Designing a minibinder for RadC

The target is the DNA repair protein RadC from Actinomycetota, possibly a single domain of it.

Target sequence: MSVPIAHLPTGQRPRERLAALGPAALTDGELLALLLRNGRRGESALEMAAELLAEHGGLAGLAVARPEELAMRSGVGAAKAASIIAAFHLANRARQGTTSATCLRGAADVARIAQPLFAGARVERLLVLVCDARNRLRQPVFVAEGAIDQVAVPVREILNTVLRHDGRAFALAHNHPSGDPSPSIDDRRATTLLVEAARTVGLRFLDHVVVAGEQWRSAPALAAV

Starting binder sequence: SSAEDADDEEFLRRLFRFARRRLRNGADPASVRRLLRLIADSPFIERHVREFRRIYLDDSDDD

Predicted structure:
């Protein structure tokens, strides 16, 4: 039987600890509990926060969780899921400065945006950078997990993601947890597929970048014969 | 029927609208056929793609 936050002794509540000791003194669970505000029957916000962190592998995993994944947890409906998503997104924007004004002019710009978004990733993930007609970043969206040579390139999902976010251009990035940024033949085949697919539906394909920690390499399309 | 089918239907609606425009503006039908093959990843999508090919690309009924 859990104890609601409202029943904890004065000075132990996350809000009171924040006021008295500052944000650096709070645990991840306490900070997340502030976002959740209230728990549910039989579970305090602090307990709910701890379970979310455990279920998602800490802050790094939670930061990349999909809204629907968060909302599937009992007690975390659409509103709480939106608050969590919004909090991580706002923090990311603050760290990167003027992300919404960022123009992607080449592979180096793609890498600069993508590298921090892969921080802590232990599996291959595929990232789409949705851009407007002037190649300005609208939104990064993770669309798949798994090595490109083991999972079919999700062309439909990539194009739909760009269209759904009113994009006119996009870039692709994925990581190599191995630390080797060299593109594979399958990475380059994926680029070839997406260049053709994008052109056919009137979207501009910008680049495909492989990220490995602080290193990166472009994965150019295979040459036509 | 399912929520997945409804999402696929919206995607196909957008895609087919674009493809029709491309064909009206003189795009090579082969490029449109290649795109349709790349996106055909379920029986639901394959059925609609085949219908599009019959109506707008004058293709025969082959797999």
């Amino acid at each position: 039987m859990s104890v609601p936050i409202a029943h904890l002794p004065t000075g132990q509540r996350p809000r009171e600890r924040l006021a008295a000791l500052g944000p650096a003194a709070l645990t991840d669970g306490e900070l997340l509990a502030l976002l959740l505000r209230n728990g549910r029957r039989g579970e305090s916000a602090l307990e709910m926060a701890a379970e979310l962190l455990a279920e998602h592998g800490g802050l790094a995993g939670l930061a990349v969780a999909r809204p629907e994944e968060l909302a599937m947890r009992s007690g975390v409906g659409a509103a709480k899921a939106a608050s969590i998503i919004a909090a991580f997104h706002l923090a990311n924007r603050a760290r990167q400065g003027t992300t919404s004004a960022t123009c992607l002019r080449g592979a180096a710009d793609v890498a600069r945006i993508a590298q921090p978004l892969f921080a802590g990733a232990r599996v291959e993930r595929l990232l789409v950078l949705v851009c407007d007609a002037r190649n300005r970043l609208r939104q990064p969206v993770f669309v798949a997990e798994g090595a490109i040579d083991q999972v079919a390139v999700p062309v439909r999902e990539i194009l739909n993601t760009v269209l759904r976010h009113d994009g006119r251009a996009f870039a692709l990035a994925h990581n190599h947890p191995s630390g080797d940024p060299s593109p594979s033949i399958d990475d380059r085949r994926a680029t070839t597929l997406l260049v053709e697919a994008a052109r056919t539906v009137g979207l501009r394909f910008l680049d495909h970048v492989v990220v490995a920690g602080e290193q990166w390499r472009s994965a150019p399309a295979l040459a036509a014969v | 029927s399912s929520a997945e089918d409804a999402d696929d239907e919206e995607f196909l609606r957008r895609l087919f609208r674009f493809a029709r425009r491309r064909l009206r503006n003189g795009a090579d039908p082969a490029s449109v056929r290649r795109l349709l093959r790349l996106i055909a990843d379920s029986p639901f999508i394959e059925r609609h793609v085949r219908e599009f090919r019959r109506i707008y690309l004058d293709d025969s009924d082959d797999d």

Every structure and outcome below is a computed prediction, and none has been measured in an experiment.

Candidate 1. Would you expect F18L, in the binder's first helix, to help it engage the target?

Result: No, it is predicted to hinder engagement. The F18 ring rests against target V201 and G202, and with leucine there the binder cannot be placed reliably. The smaller side chain may fill that spot less well in this design, but no contacts are available to confirm it. The starting design remains the current lead.

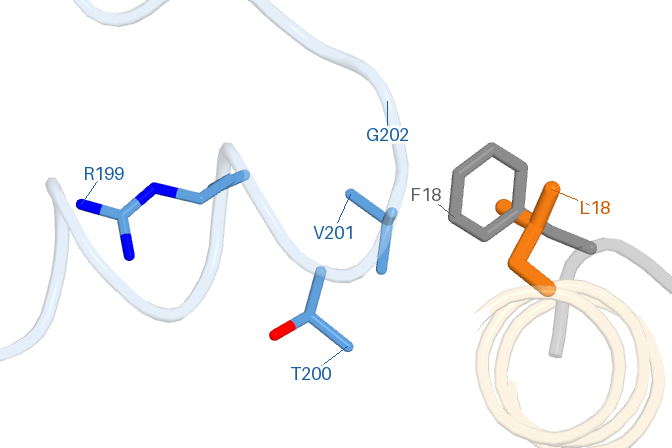
F18L beside target R199, T200, V201 and G202, with the old side chain gray, the new one orange and target residues blue. The close-ups each come from a single predicted structure, whose polar contacts are dashed; the discussion ignores those that don't recur across predictions.

Candidate 2. With D41V, in the loop after the second helix, does the binder become less sticky toward the target?

Result: No, it is predicted to become far stickier. D41 forms a salt bridge with target R156, whereas valine makes no lasting contact. Elsewhere, binder D7 gains a salt bridge to R156, and binder L15 and R22 settle against target L163 and V201, respectively. Removing one acid may free R156 to pair with another and let the first helix sit better. This becomes the current lead.

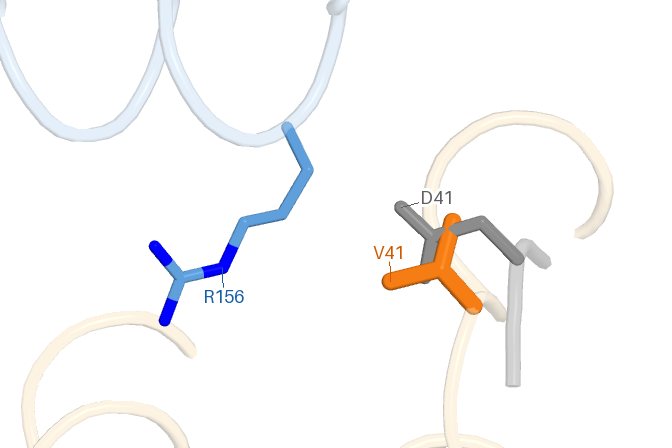
D41V beside target R156.

Candidate 3. With V41 in place, what consequence does F18L have for binding?

Result: Predicted binding becomes much stronger. Phenylalanine and leucine both lie against target L163 and V201 here, and binder V41 now reaches target R156. The same swap hurts the starting design, so leucine's fit probably depends on how the rest of the binder sits. The current lead now carries D41V and F18L.

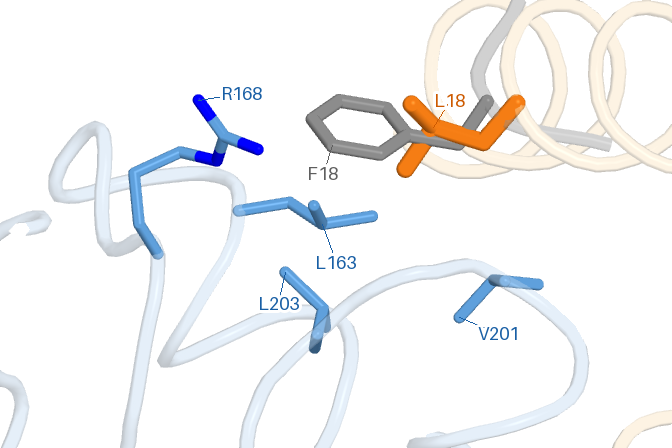
F18L with target L163, R168, V201 and L203.

Candidate 4. How does E46R, in the third helix, alter the interaction with the target?

Result: The modelled interaction is greatly diminished. E46 has no stable contact with the target, and the arginine variant yields no trustworthy bound structure, so contacts do not explain the cost of this charge reversal. The current lead stays.

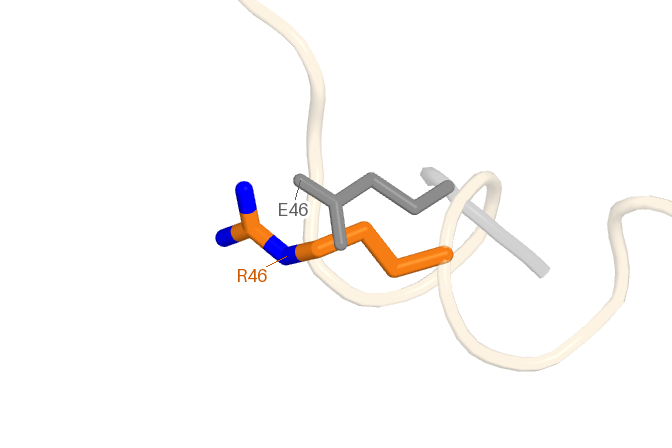
E46R overlaid on the earlier design's pose, with no target residue near enough to draw.

Candidate 5. Are A19L, E46R and D58G together likely to hurt the interaction?

Result: No, they are expected to help. In the first helix, A19 makes no steady contact, but the longer leucine reaches target V201. Binder R22 gains contact with target G202, while binder F11 loses target L163 and binder L18 loses V201. Position 46 and loop position 58 engage the target neither before nor after. The new hydrophobic contact is a plausible reason, though no swap is isolated, and it is unclear why E46R is tolerated here. All three enter the current lead.

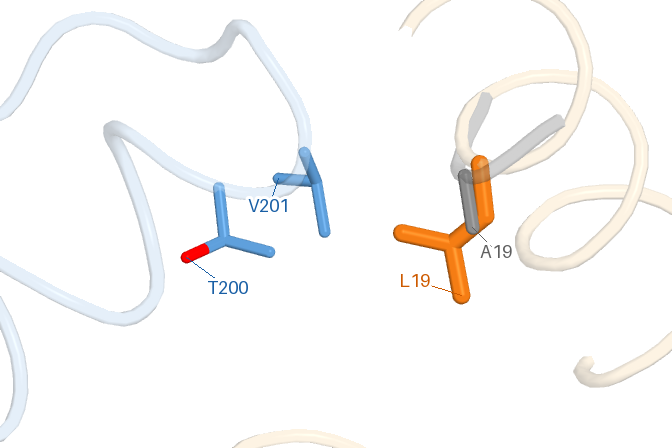
A19L beside target T200 and V201.

Candidate 6. Would you expect R22I, S31N and R34W together to help the binder engage the target?

Result: No, they are predicted to hinder it severely. In the current lead, R22 in the first helix hydrogen-bonds to the backbone of target R199 and T200 and lies along V201 and G202. In the second helix, S31 grazes target E196 and T200, and R34 forms a salt bridge with E196. Isoleucine and tryptophan cannot reproduce the arginines' polar links, but the variant has no reliable placement and the blame cannot be divided. None is kept.

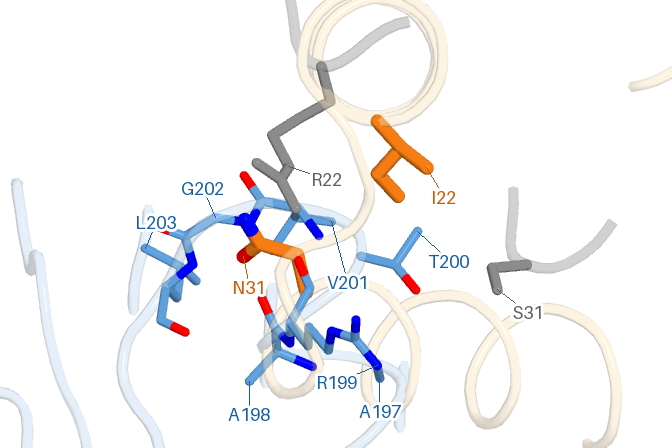
R22I and S31N overlaid on the earlier design's pose, beside target A197 through L203.

Candidate 7. With D7L, in the first helix, does the binder become less sticky?

Result: Yes, it is predicted to be less sticky. D7 pairs with target R156, while leucine finds no steady partner. Binder I39 also loses target V155, although binder R14 gains a hydrogen bond to the backbone of target L163. The acid appears useful opposite the positive charge of R156, and the current lead keeps it.

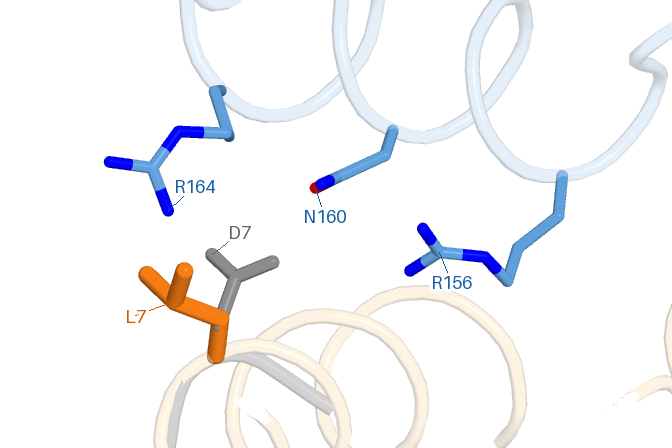
D7L with target R156, N160 and R164.

Candidate 8. What consequence does R14E, in the first helix, have for binding?

Result: Essentially none; predicted binding is about unchanged. R14 leans on target L163, whereas glutamate only brushes it, and binder F11 picks up contact with that leucine. A positive charge seems unnecessary at position 14. The swap is not carried forward.

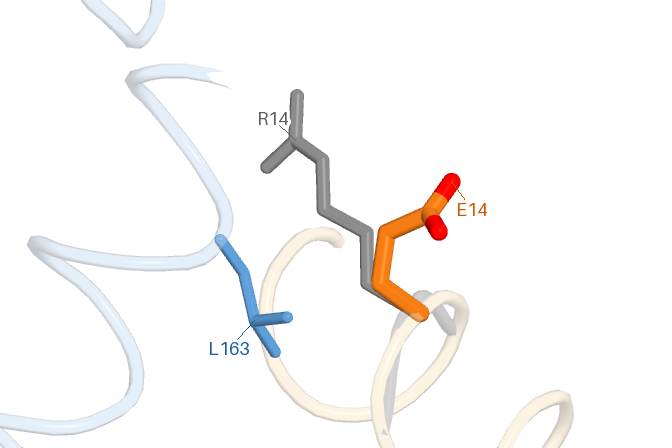
R14E beside target L163, with the old binder overlaid on the new pose.

Candidate 9. How do D8Y, F11D and L35V together alter the interaction?

Result: The computed interaction is sharply diminished. In the first helix, Y8 still touches target R156 but lacks the salt bridge that D8 makes. F11 spreads across target R156, L159 and N160, whereas D11 touches and hydrogen-bonds to N160 and pairs with target R164. In the second helix, V35 keeps leucine's contacts with target A197 and T200. Among other shifts, binder D7, L19 and I39 lose target R156, V201 and V155, respectively. The new polar links probably cannot repay the loss of the ring and both bridges to R156, though the swaps are not separated. The current lead stays.

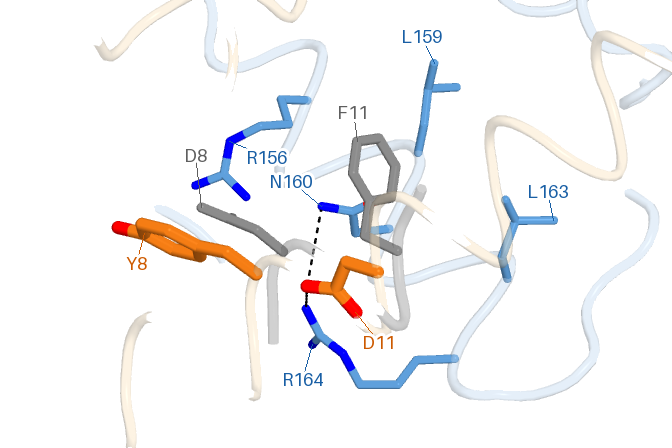
F11D and D8Y with target R156, L159, N160, L163 and R164.

Candidate 10. Is L38E, in the second helix, likely to hurt the interaction?

Result: No, the predicted interaction stays about the same. Both side chains rest on target V155 and L193. Glutamate's carbon stem may supply the contact while its charged tip stays in water. The current lead keeps L38.

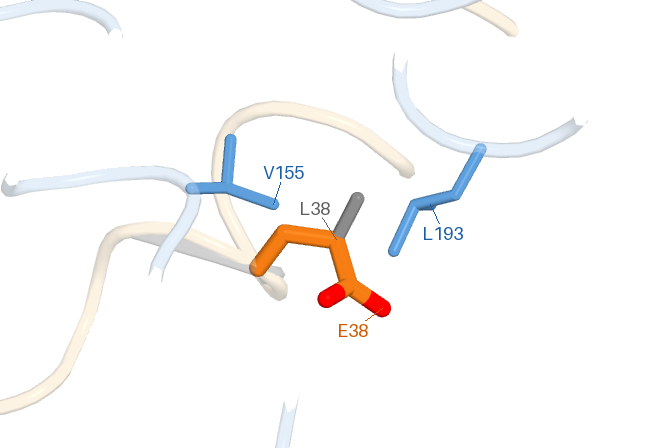
L38E beside target V155 and L193, with the old binder overlaid on the new pose.

Candidate 11. Would you expect R14Q to help the binder engage the target?

Result: No, modelled engagement seems unaffected. Glutamine keeps arginine's contact with target L163 and adds a hydrogen bond to its backbone. Binder F11 also gains L163, while binder R22 loses target G202. Positive, negative and neutral side chains thus fare alike at position 14, and R14 stays.

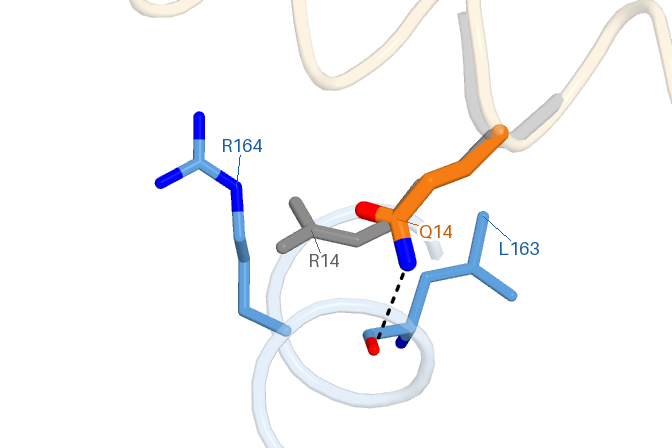
R14Q with target L163 and R164.

Candidate 12. With F11L, R22A and I45V, does the binder become less sticky?

Result: Yes, it is predicted to be far less sticky. Position 11 moves from target R156, L159 and N160 to N160, L163 and R164. A22 gives up arginine's backbone hydrogen bonds and its contacts with target V201 and G202, and merely skims T200. In the third helix, V45 meets target R156 more fully than I45 does, but binder V41 loses R156 and binder I39 loses target V155. Shrinking positions 11 and 22 plausibly loosens the fit, although neither can be blamed alone. None is kept.

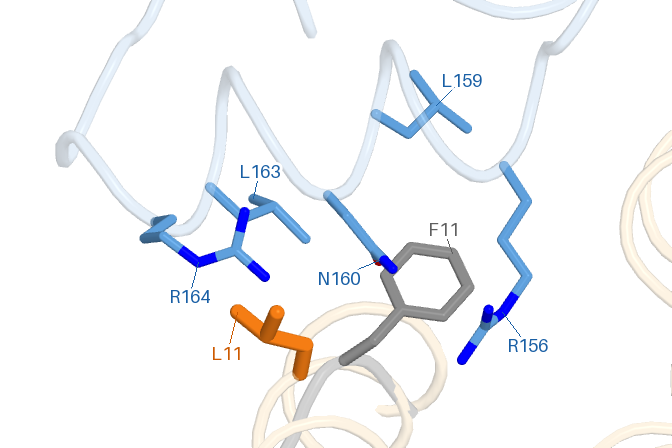
F11L with target R156, L159, N160, L163 and R164.

Candidate 13. What consequence does R22Q have for binding?

Result: Little or none; computed binding is about the same. Glutamine loses the hydrogen bonds to the backbone of target R199 and T200 but still covers V201 and G202, and binder L19 gains contact with T200. Covering this patch may matter more than making those bonds. The current lead keeps R22.

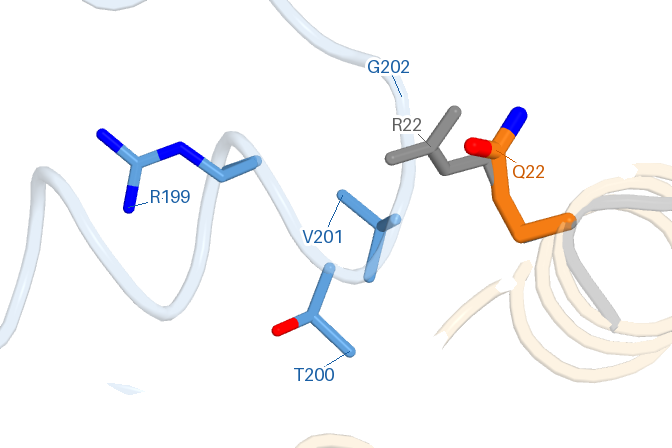
R22Q beside target R199, T200, V201 and G202, with the old binder overlaid on the new pose.

Candidate 14. How does I39E, in the second helix, alter the interaction?

Result: The predicted interaction is greatly diminished. I39 sits against target V155 and R156, while glutamate holds neither, despite the arginine's opposite charge. Binder D7 and V41 lose their links to R156 too. The site probably calls for a nonpolar side chain, since burying a charge is costly. I39 stays.

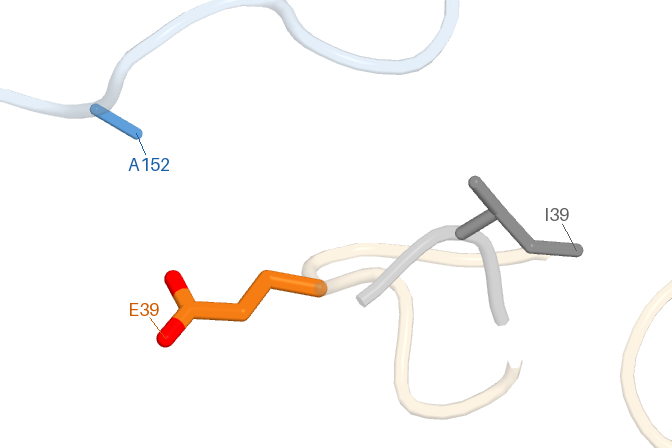
I39E near target A152, with the old binder overlaid on the new pose.

Candidate 15. Are S31D, I39V and I45L together likely to hurt the interaction?

Result: No, it is expected to stay about the same. D31 trades serine's glancing contacts for a salt bridge with target R199, while binder R34 loses its bridge to target E196. V39 keeps target R156 but not V155, and L45, like isoleucine, only grazes R156. Binder L35 gains target V201, and binder R22 loses target G202. These changes may cancel, or each may be small. The current lead is unchanged.

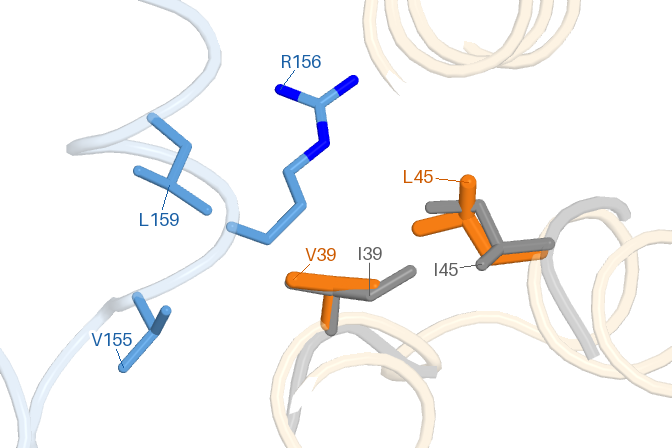
I39V and I45L with target V155, R156 and L159.

The best design overall is candidate 5, which carries F18L, A19L, D41V, E46R and D58G. It is predicted to bind far better than the start, and its interface is modelled with confidence.

Final binder sequence: SSAEDADDEEFLRRLFRLLRRRLRNGADPASVRRLLRLIAVSPFIRRHVREFRRIYLGDSDDD

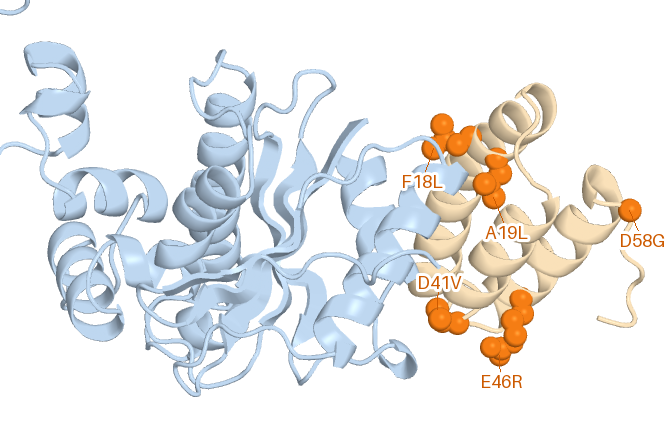
The whole final complex, with the target pale blue, the binder pale orange and side chains that differ from the start as orange spheres.

Against this target, the predictions favor a binder that meets target R156 with acids from the first helix and nonpolar side chains from the second helix and its following loop. That means aspartate at binder position 7, isoleucine or perhaps valine at 39, and valine at 41. Binder D8 and F11 also look worth keeping, although they are changed only alongside other swaps.

The predictions also favor covering target L163 and the stretch from A197 to G202. Binder leucines at 18, 19 and 35 do this, with L18 helping only once V41 is present, and arginine or glutamine serves at 22. Binder position 14 tolerates either charge, and 38 accepts glutamate. The changes to avoid are acids at binder positions 39 or 41, loss of the acid at 7 and, less certainly, removal of the ring at 11 or the long side chain at 22.